The target is the fumarylacetoacetase-like C-terminal domain-containing protein from Rikenellaceae.

Target sequence: MNILVSPLTGGSFYFRSDSTLIRALTDFYKPDYVESISAVPVICFRSERSGKSVLEQFARRYLGPFSCGIILKAVLRGDSVKEADRIFVQNALDYSTVIPYDLIPLDRLPDSISASRPFVIKINGLERCRIEQHPGIQELSRRFADISRYCSVRTGDMLAFELAPEVPVGREEHLTATFGTGGSISIIVR

Starting minibinder sequence: SEDERRRAIYRAKRILWDRILRLYDELNRLEDEAAAGRGTPESDARSAQIRAEIKQLWAQIRALN

Folding the sequences together gives this model.
């Protein structure tokens, strides 16, 4: 199962394999070749279809049940990893893709992120990110269509959309994220 | 303890999730064969069965608390 990630404007496409999914409720252990970690809030959809080069007008058919989540991005130490391998290493870290298993039916999307039910990231209890609306279906459709030009999607893949700029997470800091529907994520970076 | 309970529930959900992933692999193989003109009534029936089983497994995940 692949996780295709659509970046914010100006960012680069990437994807993660299911080997990067958090597999247990545990702390994140930063490898010695990683200088720092940041957290990117995402909204993720399970794909309902297989396809490639999907036209924007057909993109909605691919959006199935969804969840909010966090993608942990790594900054690699100077010369710790050769240049040709850097993108692979950055996207191969265990437990760096944090998507709850509880997926929400698509008809609940309009009430998933709002001013009254914000997606909030706190670091050591201090609010560092606040998201009060999900992307509209036209934006999601355009962003999926764009990444589908370069990568096939299969039924059961995850389609992740970055929602806001990354939030630095220091060593021994506690990241919590709340989704406004009562769901939450808690990660300590070690 | 509550932490042990939360970890046990998370492990149970992971087991169901891993089963779903294996079912998606089989479903995609069957649908690739059908798109190549090698589909059969038996493989179409298996694809429908897999989709129903996946729905049931998702409902089981949602029921774990």
């Amino acid at each position: 199962m692949n996780i295709l990630v659509s970046p914010l404007t100006g960012g680069s496409f990437y994807f993660r394999s299911d080997s990067t999914l958090i597999r247990a409720l545990t702390d994140f252990y930063k490898p010695d070749y990683v200088e720092s970690i940041s957290a990117v809030p995402v909204i993720c959809f399970r794909s309902e279809r297989s396809g490639k080069s999907v036209l924007e007008q057909f993109a909605r058919r691919y959006l199935g049940p969804f969840s909010c989540g966090i993608i942990l991005k790594a900054v690699l130490r100077g010369d710790s990893v050769k240049e040709a391998d850097r993108i692979f290493v950055q996207n191969a870290l265990d437990y760096s893709t944090v998507i709850p298993y509880d997926l929400i039916p698509l008809d609940r999307l309009p009430d998933s992120i709002s001013a009254s039910r914000p997606f909030v990231i706190k670091i050591n209890g201090l609010e560092r990110c606040r998201i009060e609306q999900h992307p509209g279906i036209q934006e999601l459709s355009r962003r999926f269509a764009d990444i589908s030009r370069y990568c096939s999607v299969r039924t059961g893949d995850m389609l992740a959309f970055e929602l806001a700029p990354e939030v630095p997470v220091g060593r021994e800091e506690h990241l919590t994220a709340t989704f406004g529907t009562g769901g939450s994520i808690s990660i300590i970076v070690r | 303890s509550e932490d042990e309970r939360r970890r046990a529930i998370y492990r149970a959900k992971r087991i169901l999730w891993d089963r779903i992933l294996r079912l998606y692999d089989e479903l995609n193989r069957l649908e690739d064969e059908a798109a190549a003109g090698r589909g059969t009534p038996e493989s179409d029936a298996r694809s429908a069965q897999i989709r129903a089983e996946i729905k049931q497994l998702w409902a089981q995940i949602r029921a774990l608390n």

All structures and binding effects here are computed, not measured, and may be mistaken.

## Round 1: Positions 7 and 24

Arg7Gln + Tyr24Lys is predicted to be very harmful, so the starting design remains the template, the best design so far. In it, binder Arg7 only grazes target Leu25, whereas Tyr24 hydrogen-bonds to target Arg46 and lies against Arg46, Thr155 and Gly156. The variant cannot be placed reliably. Replacing a ring with a positive charge beside Arg46 is the likelier cause, though the mutations are not tested separately.

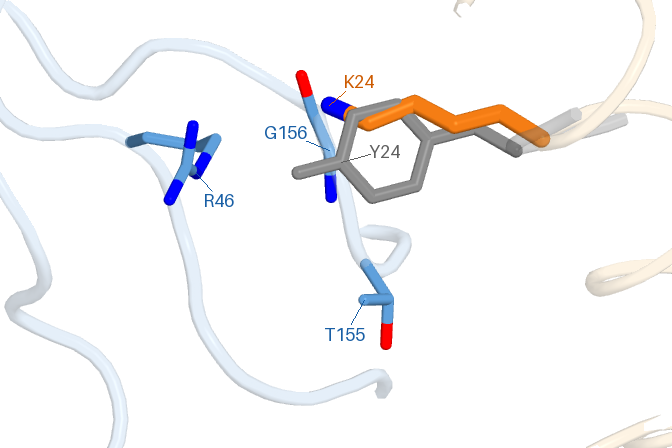
Tyr24Lys laid onto the template's pose, with the old side chain gray, the new one orange, and target Arg46, Thr155 and Gly156 blue. Only one of the repeated predictions is pictured each time, with dashes for its possible hydrogen bonds; the description keeps to bonds found in a majority of the models.

## Round 2: Position 6

Arg6Ala is predicted to be harmful and is dropped. Arginine and alanine alike make only glancing contact with target Leu25, so the contacts do not explain the loss.

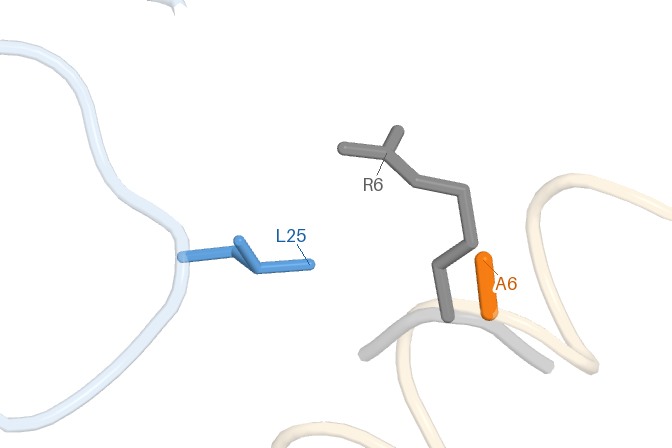
Arg6Ala beside target Leu25.

## Round 3: Positions 14 and 58

Arg14Ile + Trp58Phe is predicted to be helpful, and both mutations enter the template. Ile14 keeps the arginine's contacts with target Arg23 and Tyr101, perhaps relieving repulsion from Arg23. The smaller ring at 58 stays against target Leu103 but exchanges Arg46 for Pro65.

Elsewhere, binder Arg51 and Arg62 gain hydrogen bonds to the target backbone at Glu48 and Leu103, respectively. Arg62 also meets target Pro105, while binder Lys13 leaves target Tyr101. Either mutation could account for the gain.

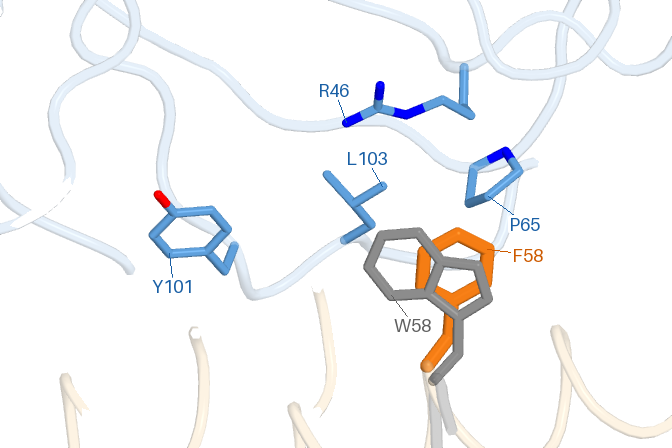
Trp58Phe among target Arg46, Pro65, Tyr101 and Leu103.

## Round 4: Positions 10 and 21

The pair Tyr10Phe + Leu21Met is predicted to help and is carried forward. Without its hydroxyl, residue 10 loses a hydrogen bond to the backbone of target Ile22, but the ring now rests on that residue as well as Arg23, Ala24, Leu25 and Tyr101. Binder Met21 touches target Met1, as leucine does. The hydrogen bond appears dispensable, although the benefit cannot be assigned to one mutation.

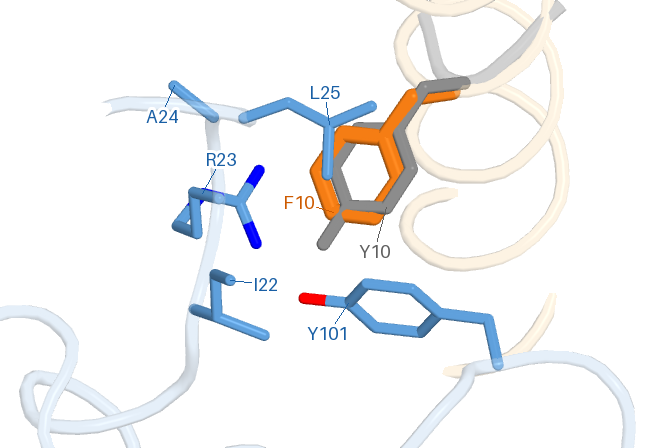
Tyr10Phe with target Ile22 to Leu25 and Tyr101.

## Round 5: Position 13

For Lys13Asp, the predicted effect is very harmful, and the template stands. Lysine forms a salt bridge with target Asp102, while the variant has no dependable binding mode. Aspartate would put two carboxylates close together, plausibly turning attraction into repulsion.

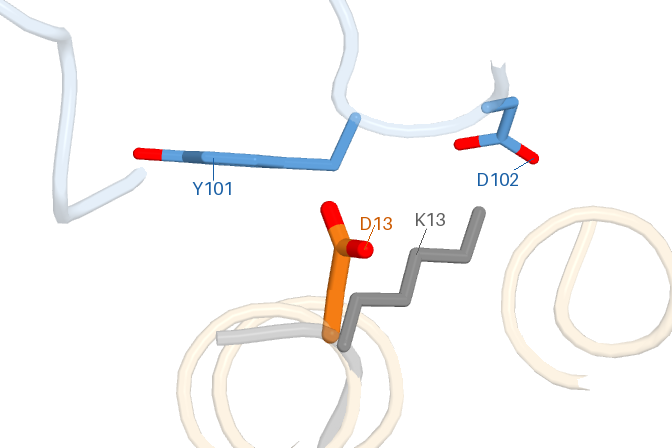
Lys13Asp laid onto the template's pose, near target Tyr101 and Asp102.

## Round 6: Position 28

Asn28Thr is predicted to be severely harmful and is discarded. The asparagine hydrogen-bonds to target Ser50 and the backbone of Thr155 while lying against Arg154. With threonine, no convincing complex emerges. An amide can donate and accept hydrogen bonds through separate atoms, a geometry that the shorter, branched threonine probably cannot reproduce.

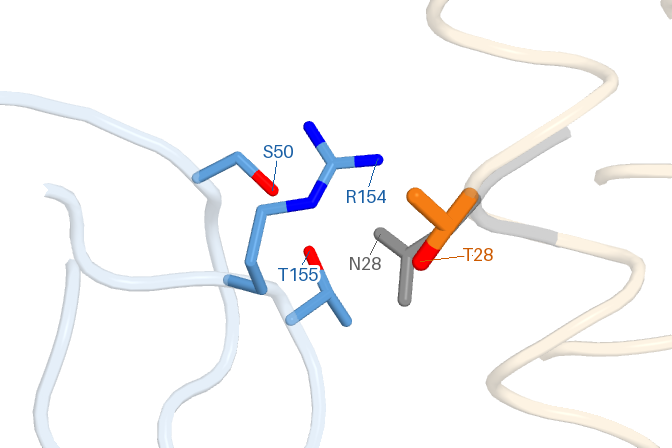
Asn28Thr laid onto the template's pose, with target Ser50, Arg154 and Thr155.

## Round 7: Positions 10 and 28

Together, Phe10Ile + Asn28Gln are predicted to do great harm, and neither is kept. The variant's placement is too uncertain for new contacts to be read. Isoleucine may cover less of the target's Ile22 to Leu25 loop than the ring does, and glutamine's extra methylene may carry the amide past target Ser50 and Thr155. Either or both could be responsible.

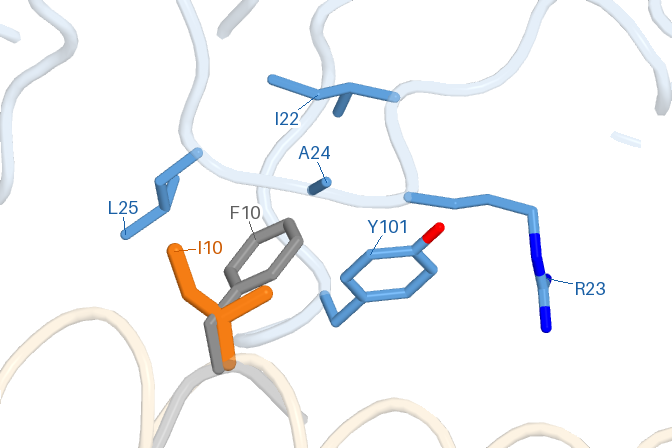
Phe10Ile laid onto the template's pose, beside target Ile22 to Leu25 and Tyr101.

## Round 8: Position 58

Phe58Asp is predicted to be helpful and joins the template. The ring's contacts with target Pro65 and Leu103 give way to a salt bridge with target Arg46. Binder Trp17 now leans on Leu103, while binder Arg62 loses its packing there. Pairing with the nearby arginine seems to be worth more at this position than covering nonpolar surface.

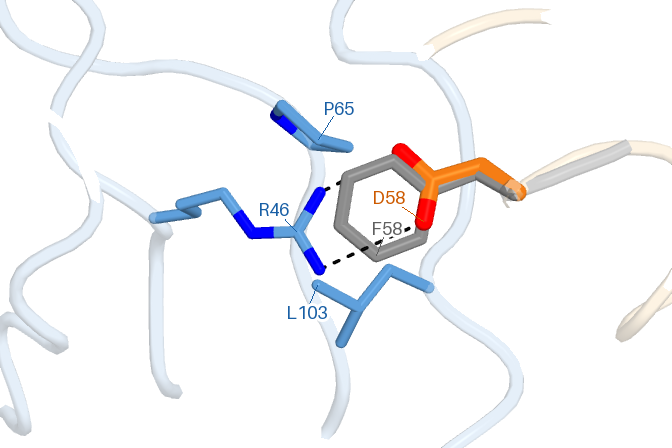
Phe58Asp with target Arg46, Pro65 and Leu103.

## Round 9: Positions 27 and 32

Leu27Arg + Asp32Ser is predicted to be strongly harmful, leaving the template unchanged. In the template, Leu27 brushes target Thr155 and Asp32 forms a salt bridge with target Arg154. The variant sits differently: Arg27 hydrogen-bonds to the backbone of target Asn124, and Ser32 has no stable partner. Removing an acid and adding a base near Arg154 may both disfavor the original arrangement.

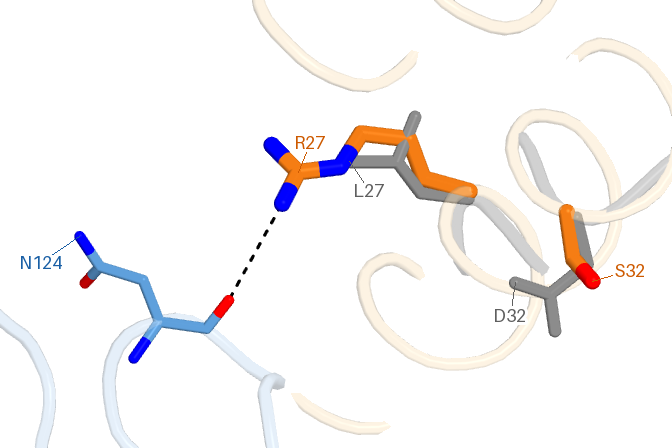
Leu27Arg + Asp32Ser near target Asn124, with the template laid onto the variant's pose.

## Round 10: Positions 10 and 58

With Phe10Tyr + Asp58Val, the prediction is very harmful, and the pair is set aside. No reliable complex is found. Tyrosine at 10 is compatible with the starting interface, so suspicion falls mainly on valine, which offers neither aspartate's charge for target Arg46 nor an aromatic face for Leu103. Valine is not tested alone, however.

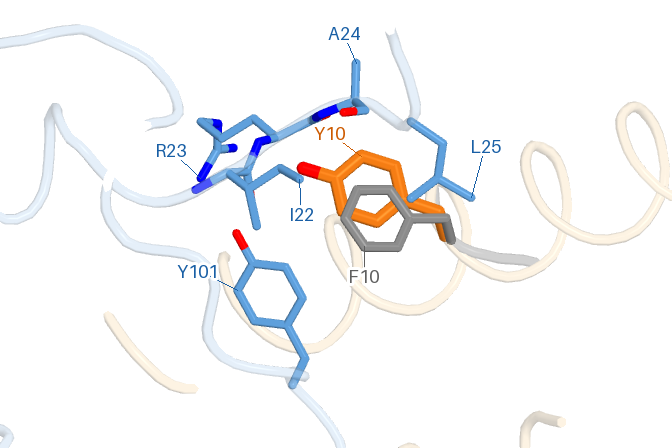
Phe10Tyr laid onto the template's pose, with target Ile22 to Leu25 and Tyr101.

## Round 11: Positions 14 and 62

Ile14Gly + Arg62Asn is predicted to be harmless, but brings no gain and is not adopted. Glycine loses the contact with target Arg23 and scarcely reaches Tyr101, which binder Lys13 now touches. Asn62 gives up target Pro105 yet retains the Asp102 contact and the hydrogen bond to the Leu103 backbone. Neither bulk at 14 nor charge at 62 appears essential.

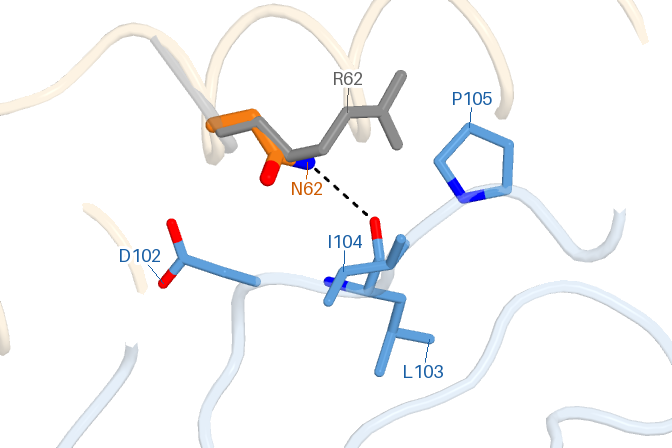
Arg62Asn along target Asp102, Leu103, Ile104 and Pro105.

## Round 12: Position 10

The single mutation Phe10Met is predicted to be neutral, so phenylalanine stays. Methionine reaches the same target residues, Ile22 to Leu25 and Tyr101. This suggests that the site needs a nonpolar side chain with enough reach, aromatic or not.

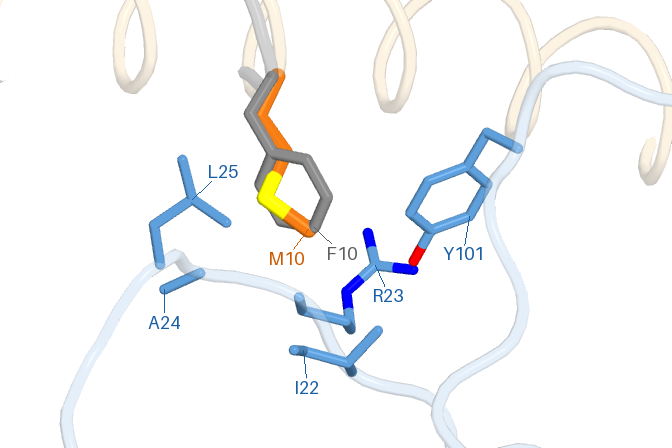
Phe10Met against target Ile22 to Leu25 and Tyr101.

## Round 13: Positions 7 and 13

Arg7Tyr + Lys13Gln is predicted to be harmless, without displacing the template. There, Arg7 hydrogen-bonds to the backbone of target Leu25; tyrosine instead rests against that residue. Gln13 loses the salt bridge and only skims target Tyr101 and Asp102, while binder Asn65 gains a hydrogen bond to Asp102 that may compensate. The harm from Lys13Asp thus probably owes more to the added negative charge than to the missing bridge.

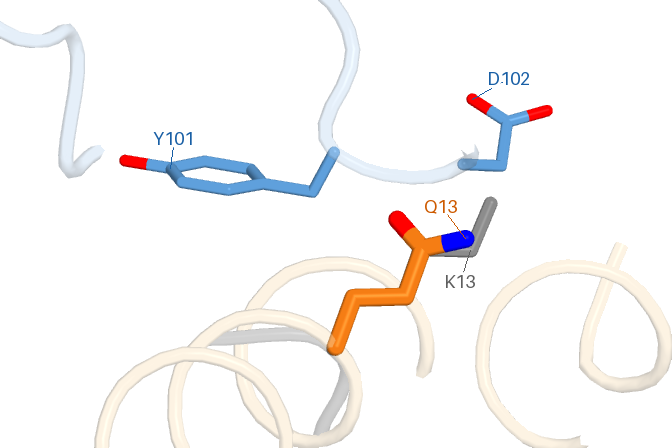
Lys13Gln near target Tyr101 and Asp102.

## Round 14: Position 7

On its own, Arg7Tyr is predicted to make little difference, and arginine is retained. The hydrogen bond to the backbone of target Leu25 is replaced by a faint touch, implying that this bond contributes little.

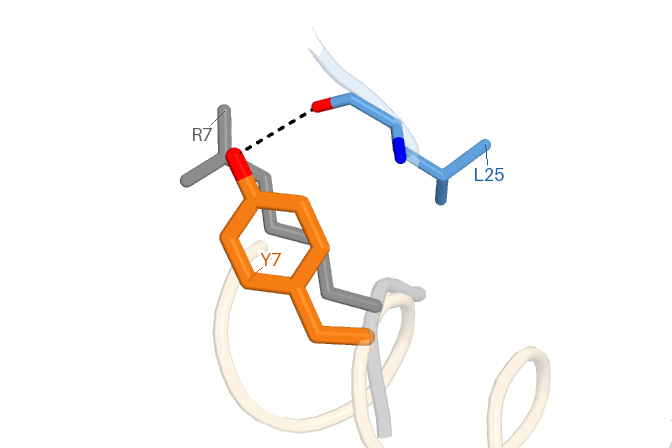
Arg7Tyr beside target Leu25.

## Round 15: Position 61

Ile61Tyr is predicted to be highly harmful and is rejected. Isoleucine fits against target Tyr101 and Asp102, whereas tyrosine keeps only Tyr101. Binder Arg51 also loses its salt bridge and backbone hydrogen bond with target Glu48, and binder Arg62 parts from Asp102. The larger ring may shift the second helix, loosening contacts along its length.

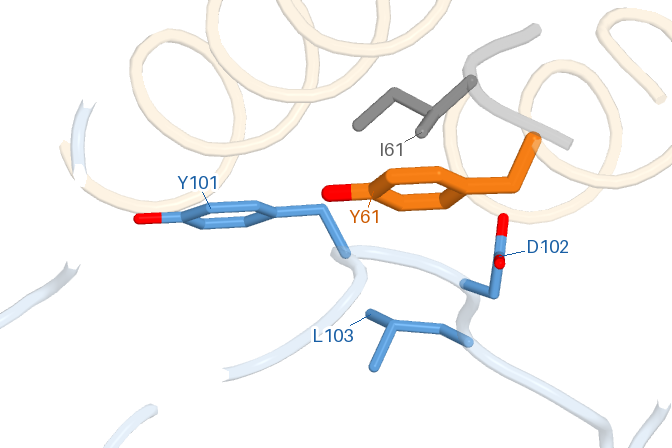
Ile61Tyr with target Tyr101, Asp102 and Leu103.

## Round 16: Positions 10 and 28

The combination Phe10Ile + Asn28Trp is predicted to be very harmful and is not kept. Of the ring's target partners, Ile10 retains only Leu25. Trp28 preserves the contact with target Arg154 and the bond to the Thr155 backbone but loses Ser50, which hydrogen-bonds to binder Glu31 instead. Binder Lys13 no longer packs against target Asp102, and binder Arg51 loses its salt bridge to target Glu48. A poorer fit at both mutated positions is plausible, but their shares are unknown.

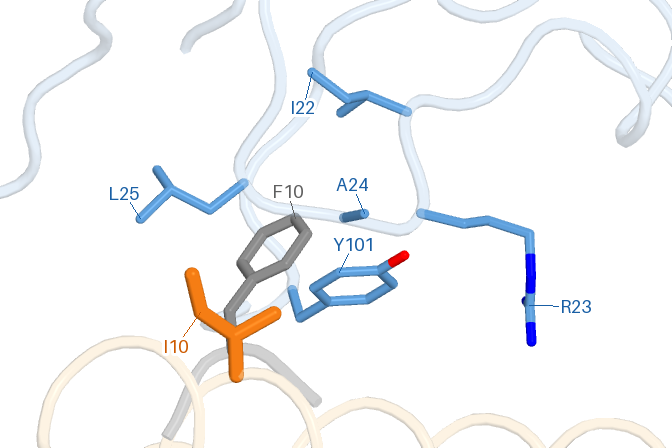
Phe10Ile with target Ile22 to Leu25 and Tyr101.

## The resulting design

The best design is the template from round 8. It carries Tyr10Phe + Arg14Ile + Leu21Met + Trp58Asp and is predicted to bind far better than the start.

Final sequence: SEDERRRAIFRAKIILWDRIMRLYDELNRLEDEAAAGRGTPESDARSAQIRAEIKQLDAQIRALN

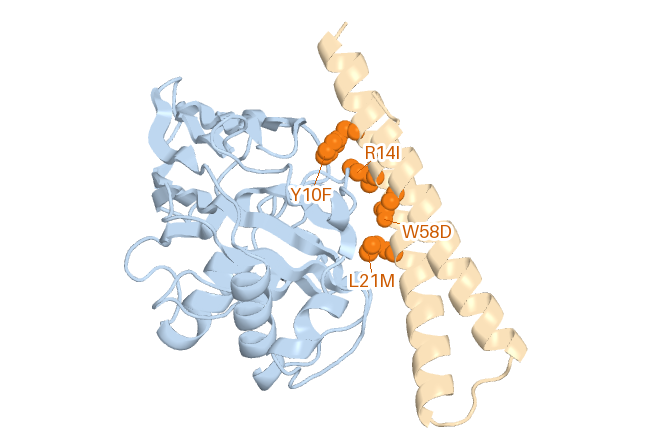
The whole final complex, with the target pale blue, the binder pale orange, and side chains that differ from the start as orange spheres.

## What the target wants

On the binder's first helix, the predictions favor a nonpolar stretch followed by a polar one. Phenylalanine or methionine at 10 covers the target's Ile22 to Leu25 loop and Tyr101. Binder Trp17, never mutated, lies against target Arg46, Tyr101, Leu103 and Met158, while binder Met21 meets target Met1 and binder Tyr24 covers target Arg46, Thr155 and Gly156. Asparagine is preferred at 28, linking target Ser50 and Thr155, and aspartate at 32 pairs with target Arg154. The evidence for positions 21, 24 and 32 comes only from double mutations.

On the second helix, they favor aspartate at 58 facing target Arg46 and a compact isoleucine at 61, flanked by hydrogen bonds from residues 51 and 62 to the target backbone. Binder positions 7, 14 and 62 tolerate some change, and 13 accepts neutral glutamine. The predictions disfavor an acid at 13, threonine at 28 and a bulky tyrosine at 61. Less certainly, because each comes with another mutation, they also argue against isoleucine at 10, a positive charge at 24 or 27, larger residues at 28, serine at 32 and valine at 58.